# Side-chain swaps in a minibinder against an EFG domain-containing protein

The starting design is a 70-residue minibinder that lays two helices against an elongation factor EFG domain-containing protein from the Terrabacteria group.

Target sequence: MSFEIASIQALKQGLKDAQPVLLEPVVSLHVKVPDSYTGEVISDLNVKRGRILGMTPDDGITQIDAEVPLAEIQRYAQDLRSVSHGKGTYTLEFNHYDQVPPNLEVKIIEDAKRDKLEEAA

Starting binder sequence: SSSRARAERLREAMYRAFEEDFQALLRMRADMEESGDFSEEAEERVEELVEGILREFRAMQVEIEEAERQ

This is the structural model for those sequences.
């Protein structure tokens, strides 16, 4: 084995690792809560990589419209109930696919490979 | 090449499968709203469906990327 071969292989692997290759579905999320819980809901959505598009108050209830990766809201009914003390409701619709942040790609690929191995077993 | 054609077919199938599964999710939530059933059991079914949709979507992407690298 020569040092030159190992260096070339490491360079090629580094270039592949830098390329974004995964997409994730992003949904439109429409949350209705009493006005007093608006701040807590927005804070929770920001933690979930959400983008707040707007808020529409109507007679003591505010509708919050956001775009959020589907992966961040797998248990949103439970999370919303917690931050809104049971008073919030939500609807969702598909919006678009977006690139997965590079820092998450490795974990997603590893989890997908592990799931395939477990199914084969 | 034939590997790129296969990857394109897999990608189209992935998007179509996701769209179908997502519509099933929307129907399930609409049924909950019509019946008023927001029990923990109903919500757990929704959460399980979302987890399954994401797992399949991610698995197909890994297969597509492997096919493109032949």

The binder's first helix runs along target strand residues between Tyr90 and Tyr97. Its second helix passes over target Leu22 to Pro25, the stretch from Leu70 to Ala77, and the helix bearing Ile108. All structures and binding effects described here are computed, and however reasonable they look, none has been measured.

Each design is compared with the parent sequence, the best one up to that point. Every swap is in the binder.

## 1. Arg29Phe + Glu51Asp

Arg29, in the first helix, lies against target Tyr90 and hydrogen-bonds to it, backbone included. Glu51, in the second, forms a salt bridge with target Arg75. The design ranks worse. Phe29 touches target Tyr90 and Leu92 but cannot hydrogen-bond, while the shorter Asp51 loses the bridge and only grazes target Gln74. Either swap, or both, could be responsible.

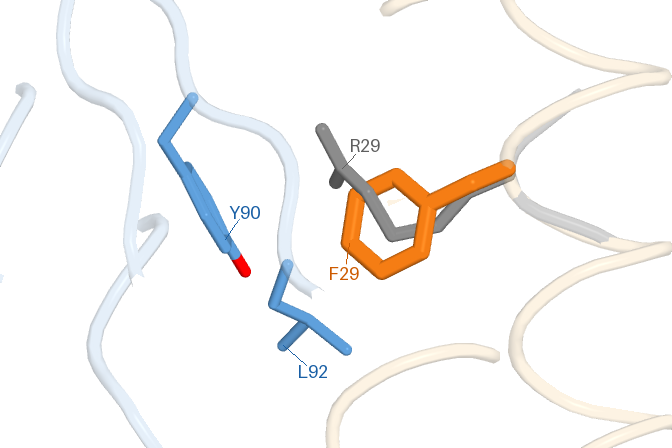
Arg29Phe beside target Tyr90 and Leu92, with the old binder overlaid on the new pose; close-ups show the old side chain in gray, the new in orange and target residues in blue. In every panel, a dashed line is a polar contact in that particular model; a bond that most other predictions lack is treated as absent in the text.

## 2. Gln61His

Gln61, in the second helix, rests on target Leu22 and Leu23 and hydrogen-bonds to the Leu23 backbone. The predicted loss is large, and the binder can no longer be placed reliably. A rigid imidazole may be unable to reach the backbone as glutamine's flexible amide does.

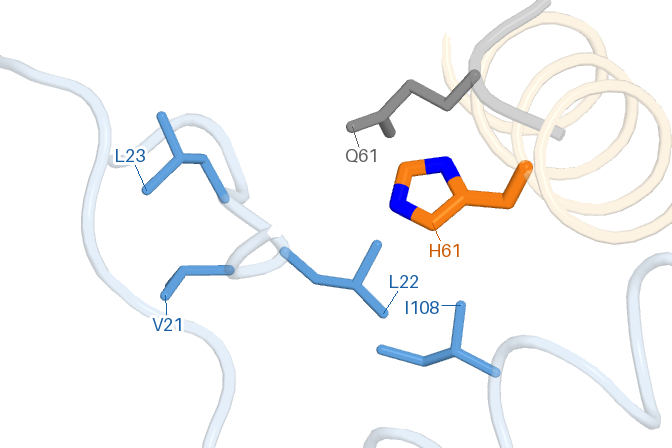
Gln61His with target Val21, Leu22, Leu23 and Ile108.

## 3. Phe18Tyr + Arg55Gly

Phe18, in the first helix, sits among target Pro25, Leu70, Phe94 and Tyr97. Arg55, in the second, pairs with target Asp115. The calculation strongly disfavors the combination and finds no dependable binding mode. Tyrosine brings a hydroxyl into a largely nonpolar site, while glycine removes a salt bridge and tends to destabilize helices. The two effects cannot be separated.

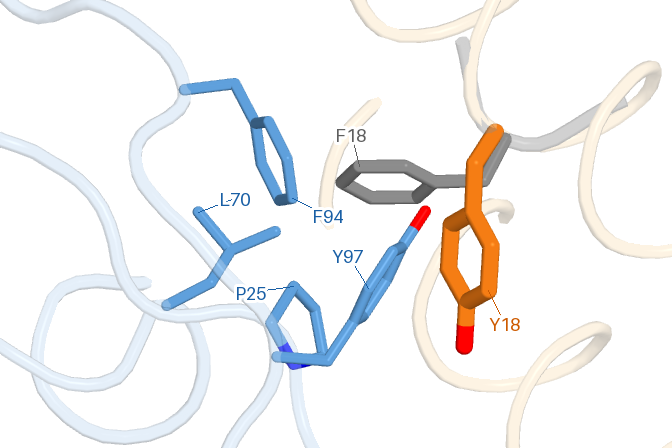
Phe18Tyr, overlaid on the parent's pose, among target Pro25, Leu70, Phe94 and Tyr97.

## 4. Phe18Tyr + Phe57His

The same swap of Phe18 is paired with one at Phe57, which meets target Pro25 and Tyr97 from the second helix. This design is far inferior by the score, and its placement is uncertain. Both swaps add polarity to the same hydrophobic cluster, where burying a polar group is probably costly. Tyr18 is common to this design and the previous one, but neither tests it alone.

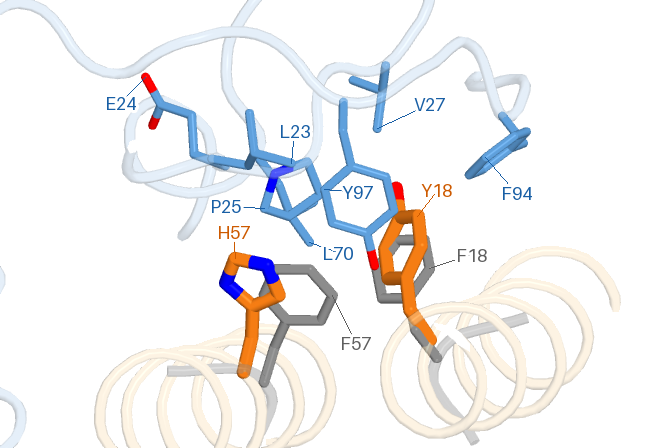
Phe18Tyr + Phe57His with target residues including Pro25, Leu70, Phe94 and Tyr97.

## 5. Leu54Phe

Leu54, midway along the second helix, is surrounded by target Pro25, Leu70, Ala71 and Gln74. The swap is expected to reduce affinity sharply, and no trustworthy pose emerges. Phenylalanine is also hydrophobic, so the likely problem is a ring too large and rigid for the space.

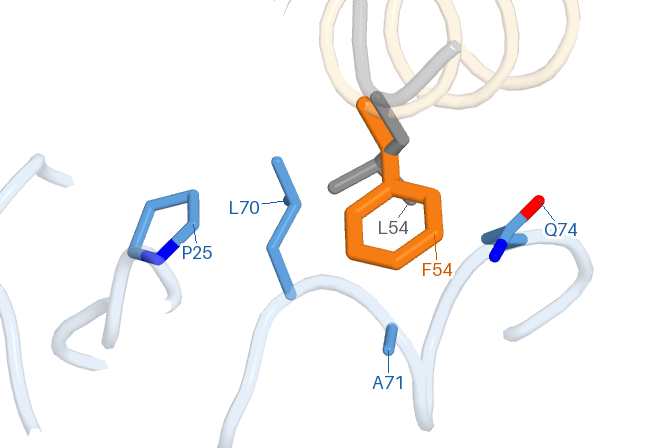
Leu54Phe among target Pro25, Leu70, Ala71 and Gln74.

## 6. Arg58Gln

Arg58, in the second helix, leans on target Ile108. The design ranks about level with the parent sequence, which is retained. Gln58 keeps the same contact, suggesting that the positive charge contributes little here.

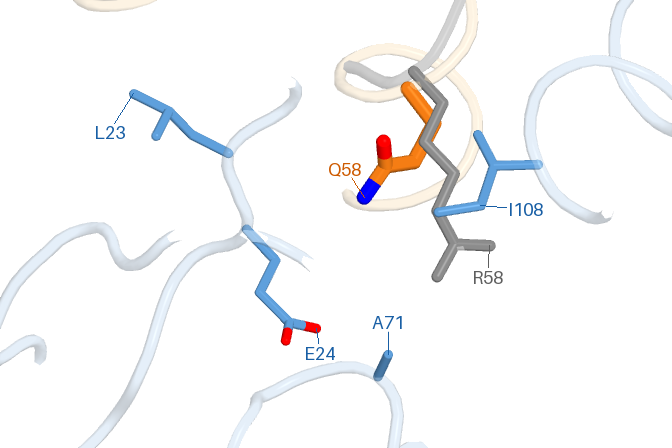
Arg58Gln near target Leu23, Glu24, Ala71 and Ile108.

## 7. Phe22Met

Phe22, in the first helix, covers target Val27, Leu92, Glu93 and Phe94. The result is a large predicted loss. Met22 retains only the Phe94 contact, although binder Leu25 now reaches target Leu92 and binder Leu26 reaches target Glu93. A slender, flexible chain apparently cannot cover this strand surface as a flat ring does.

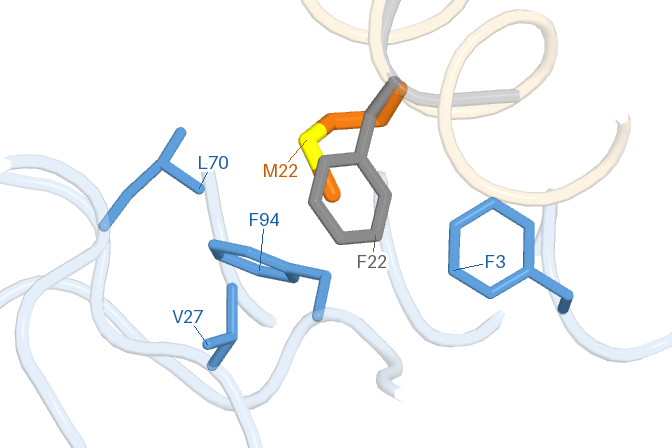
Phe22Met near target Val27, Leu70 and Phe94, with the old binder overlaid on the new pose.

## 8. Tyr15Val

Tyr15, in the first helix, lies against target Tyr97. The variant is inferior by the score. Val15 scarcely reaches Tyr97, so the loss probably reflects the missing aromatic contact, perhaps compounded by valine's weak preference for helices.

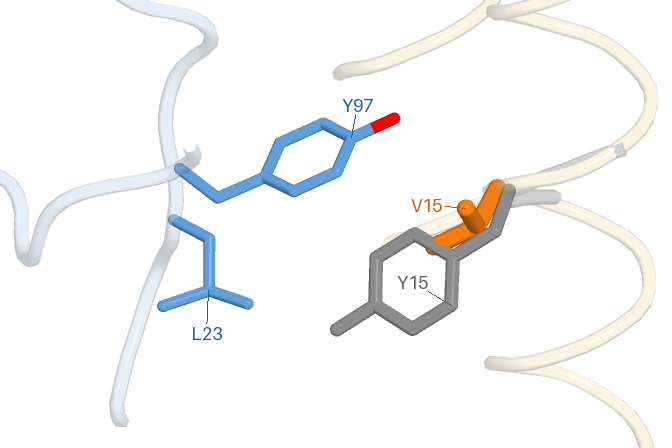
Tyr15Val with target Leu23 and Tyr97.

## 9. Gln61Tyr

Tyrosine replaces the glutamine that contacts target Leu22 and hydrogen-bonds to the backbone of target Leu23. The design ranks far worse and lacks a well-defined pose. As with histidine, a ring seems a poor substitute for a narrow amide that can fit against the backbone.

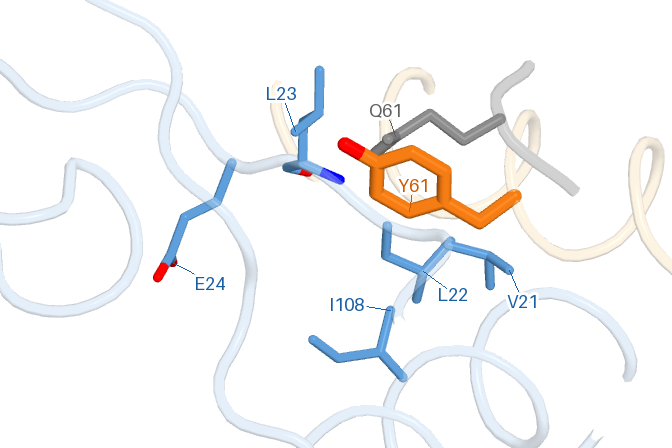
Gln61Tyr, overlaid on the parent's pose, beside target Val21 through Glu24 and Ile108.

## 10. Arg58Tyr

The arginine resting on target Ile108 now becomes aromatic. The calculation favors the swap, and this design becomes the parent sequence. Tyr58 keeps Ile108 and adds target Leu22 and Glu24, while binder Phe57 gains contact with target Leu23 and Glu24. The broad ring likely fills space that arginine and glutamine leave unused.

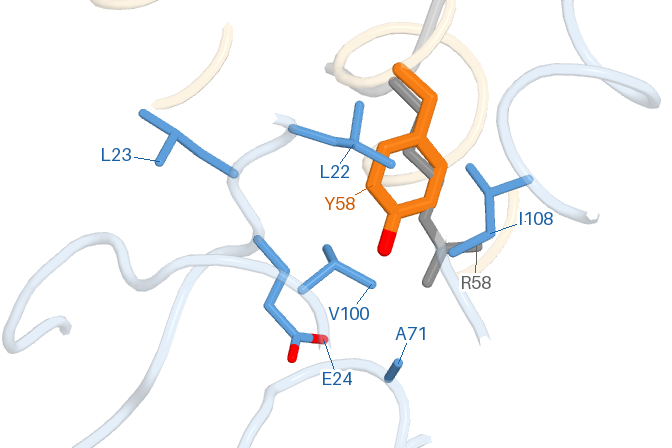
Arg58Tyr with target residues including Leu22, Glu24 and Ile108.

## 11. Val62Ile

In the current parent sequence, Val62 of the second helix touches target Lys113. The swap is expected to enhance affinity and is carried forward with Tyr58. The binder shifts: Ile62 meets target Ile109 instead, and binder Phe57 loses target Glu24. The extra carbon may allow a better hydrophobic match with the target helix, though the shift complicates that reading.

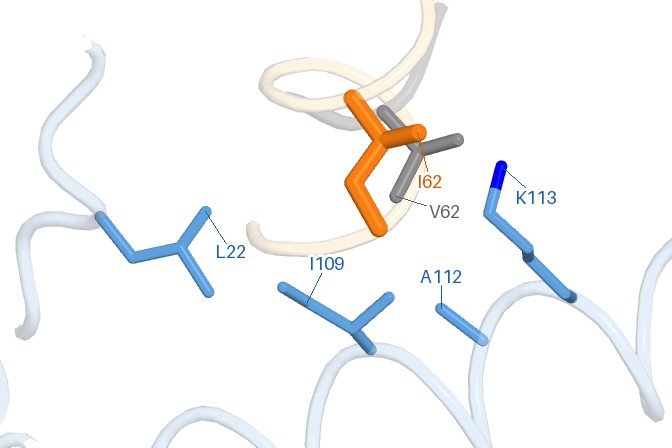
Val62Ile near target Leu22, Ile109, Ala112 and Lys113.

## 12. Glu47Gln

Glu47, in the second helix, lies against target Arg75 and forms a salt bridge with it. The neutral amide gives a predicted loss. Gln47 still touches and hydrogen-bonds to Arg75, but the pose moves. Binder Phe18 loses target Pro25, Leu70 and Phe94, while binder Tyr15 gains target Leu23 and a backbone hydrogen bond with target Tyr97, and binder Glu19 reaches Phe94. Giving up the charge pair without adding packing may contribute, as may the displacement of Phe18.

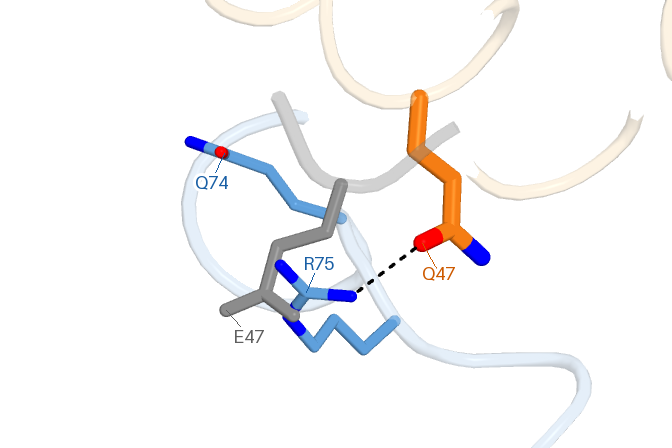
Glu47Gln beside target Gln74 and Arg75.

## 13. Glu40Asp

Glu40, near the start of the second helix, has no persistent contact with the target. The score is essentially unchanged, and the parent sequence stands. Asp40 also stays clear of the target, as might be expected of a shorter side chain with the same charge.

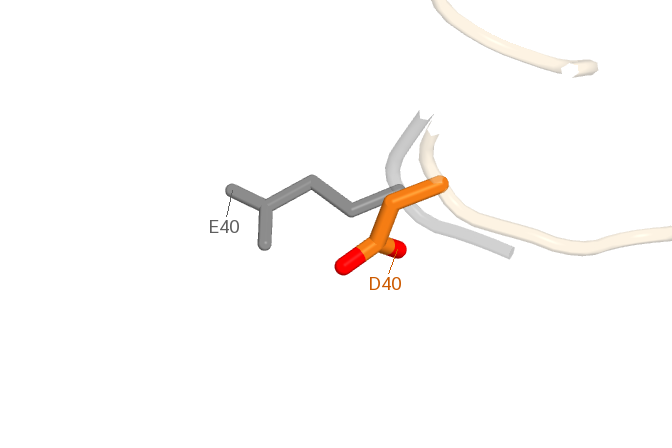
Glu40Asp, with no target residue close enough to be drawn.

## 14. Glu40Asp + Glu51Asn

The swap of the noncontacting Glu40 is combined with one at Glu51, which in this parent sequence only brushes target Gln74. No clear change in affinity is predicted, and neither swap is kept. Asp40 grazes target Gln78, and Asn51 remains in marginal contact with Gln74. Since Glu51 no longer pairs with target Arg75, its charge probably has little to contribute.

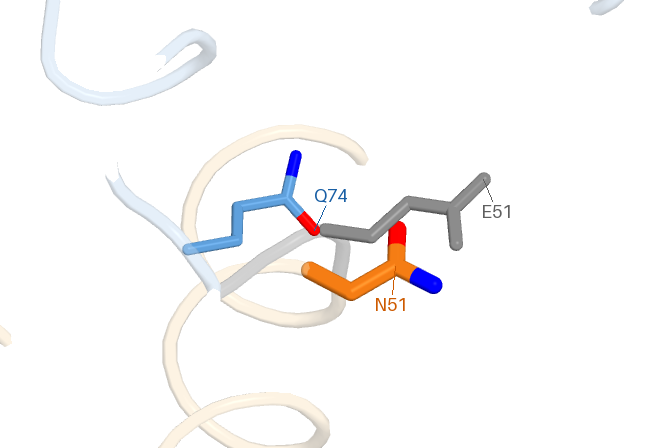
Glu51Asn beside target Gln74.

## 15. Arg29Trp

Tryptophan replaces the arginine that hydrogen-bonds to target Tyr90. The calculation is indifferent, so Arg29 stays. Trp29 leaves Tyr90 for target Leu92. Elsewhere, binder Phe38 meets target Ala77 and Arg81, and binder Glu40 pairs with target Arg75. These gains may offset the lost hydrogen bonds, which appear to be replaceable.

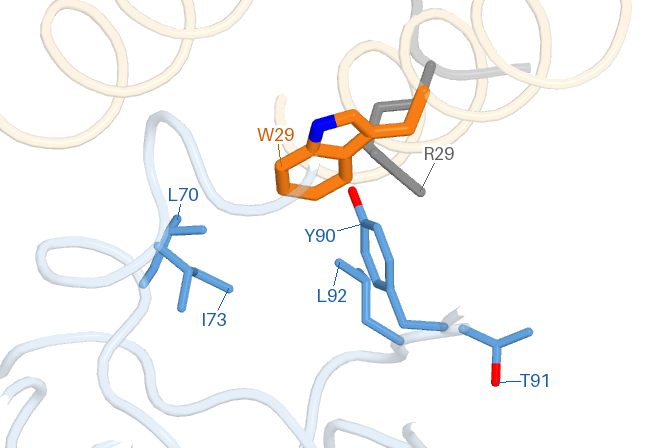
Arg29Trp with target residues including Tyr90, Thr91 and Leu92.

## 16. Arg69Trp

Arg69, at the end of the second helix, makes no lasting target contact. The design ranks about the same and is not adopted. Trp69 only skims target Asp17, Gln19 and Pro20, probably burying too little of its ring to matter.

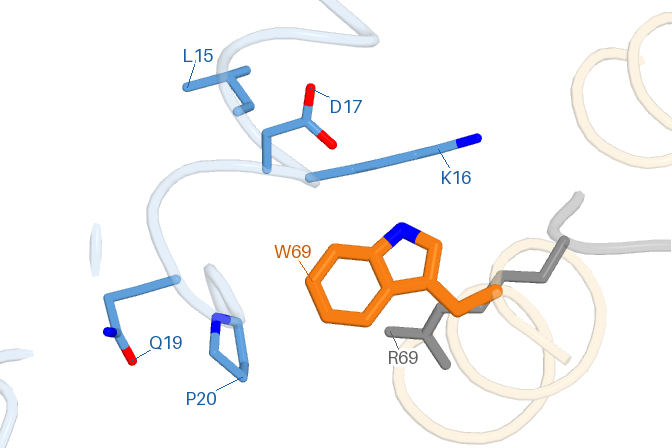
Arg69Trp near target Leu15, Lys16, Asp17, Gln19 and Pro20.

## 17. Glu47Tyr + Glu65Phe

Both swaps are in the second helix, where Glu47 pairs with target Arg75 and Glu65 just reaches target Pro20. The design is superior by the score and becomes the parent sequence. Tyr47 lies against target Gln74 and Arg75, and binder Glu44 takes over the salt bridge to Arg75. Phe65 settles on target Leu15, Pro20 and Leu22, a nonpolar patch that should suit a phenyl ring better than a carboxylate. Either ring could supply the predicted gain, since neither is tested alone.

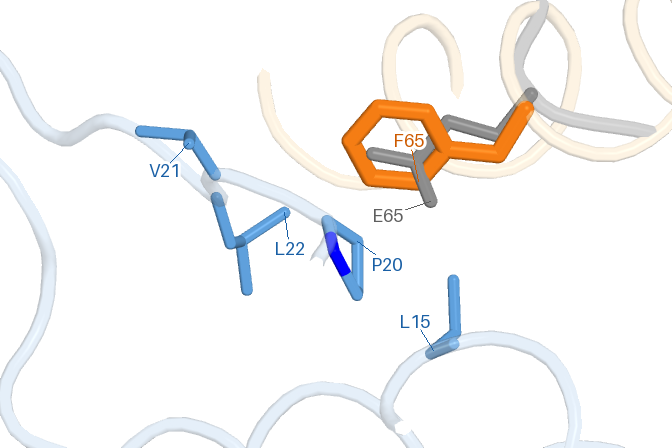
Glu65Phe with target Leu15, Pro20, Val21 and Leu22.

## 18. Glu19Arg

Glu19, in the first helix, has no regular partner on the target. The charge reversal is expected to reduce affinity and is not kept. Arg19 contacts target Phe94 and Tyr97, and both it and binder Tyr15 make backbone hydrogen bonds with Tyr97. In the shifted pose, Tyr15 also reaches target Leu23 and binder Phe22 reaches target Pro25, but binder Phe18 loses target Pro25, Leu70 and Phe94. As in design 12, new peripheral contacts seem not to make up for unseating Phe18.

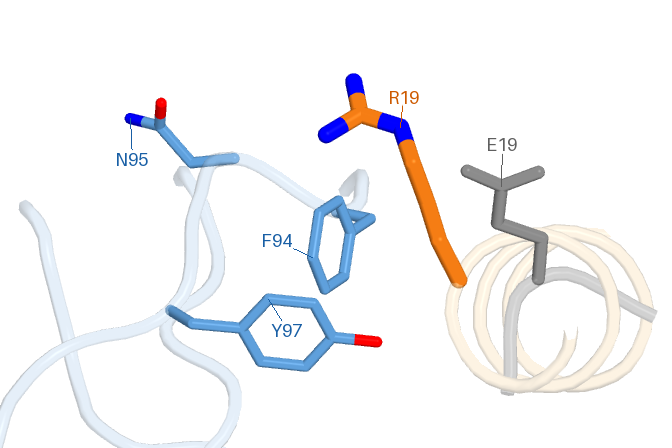
Glu19Arg near target Phe94, Asn95 and Tyr97.

## The resulting binder and what the predictions favor

The best sequence is design 17, which carries Glu47Tyr + Arg58Tyr + Val62Ile + Glu65Phe. It ranks far better than the starting design, and its interface is predicted with confidence.

Final binder sequence: SSSRARAERLREAMYRAFEEDFQALLRMRADMEESGDFSEEAEERVYELVEGILREFYAMQIEIFEAERQ

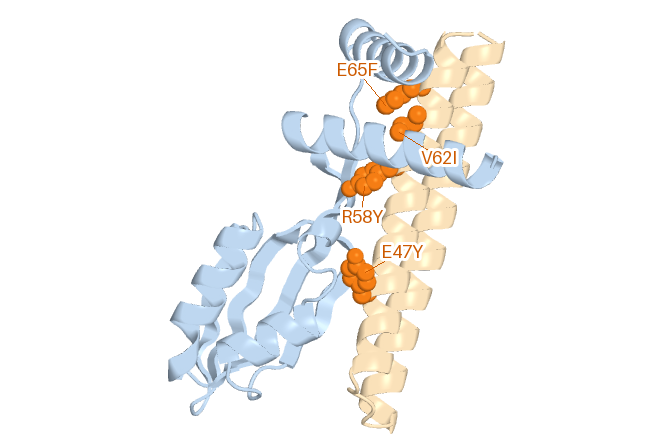
The final complex, with the target in pale blue, the binder in pale orange and side chains that differ from the start as orange spheres.

The predictions favor a closely fitted hydrophobic center. Binder Phe18, Leu54 and Phe57 gather around target Pro25, with target Leu70 and Tyr97 alongside, while binder Phe22 covers target Val27 and Leu92 to Phe94. Position 22 prefers a flat ring to methionine, and position 54 prefers leucine to a bulkier ring. At the margins of this center, position 15 benefits from an aromatic side chain that reaches target Tyr97, and position 61 favors glutamine for its fit against the backbone of target Leu23.

The predicted gains come from extending the packing along the second helix. Tyrosine suits position 58, against target Glu24 and Ile108, and isoleucine suits position 62, against target Ile109. Tyr47 and Phe65 are supported as a pair, covering target Gln74 and Arg75 and the patch around target Pro20. Polar contacts complete the rim: binder Glu43, Glu44 and Glu66 pair with target Arg81, Arg75 and Lys116, respectively, and binder Arg29 hydrogen-bonds to target Tyr90, although tryptophan does about as well there.

The calculations argue against the rings tried at 54 and 61, the slimmer or smaller side chains tried at 15 and 22, and swaps that pull Phe18 from its site. Added polarity at 18 and 57 is also suspect, though it is tested only in combinations. The swaps at peripheral positions 40 and 69 make little predicted difference.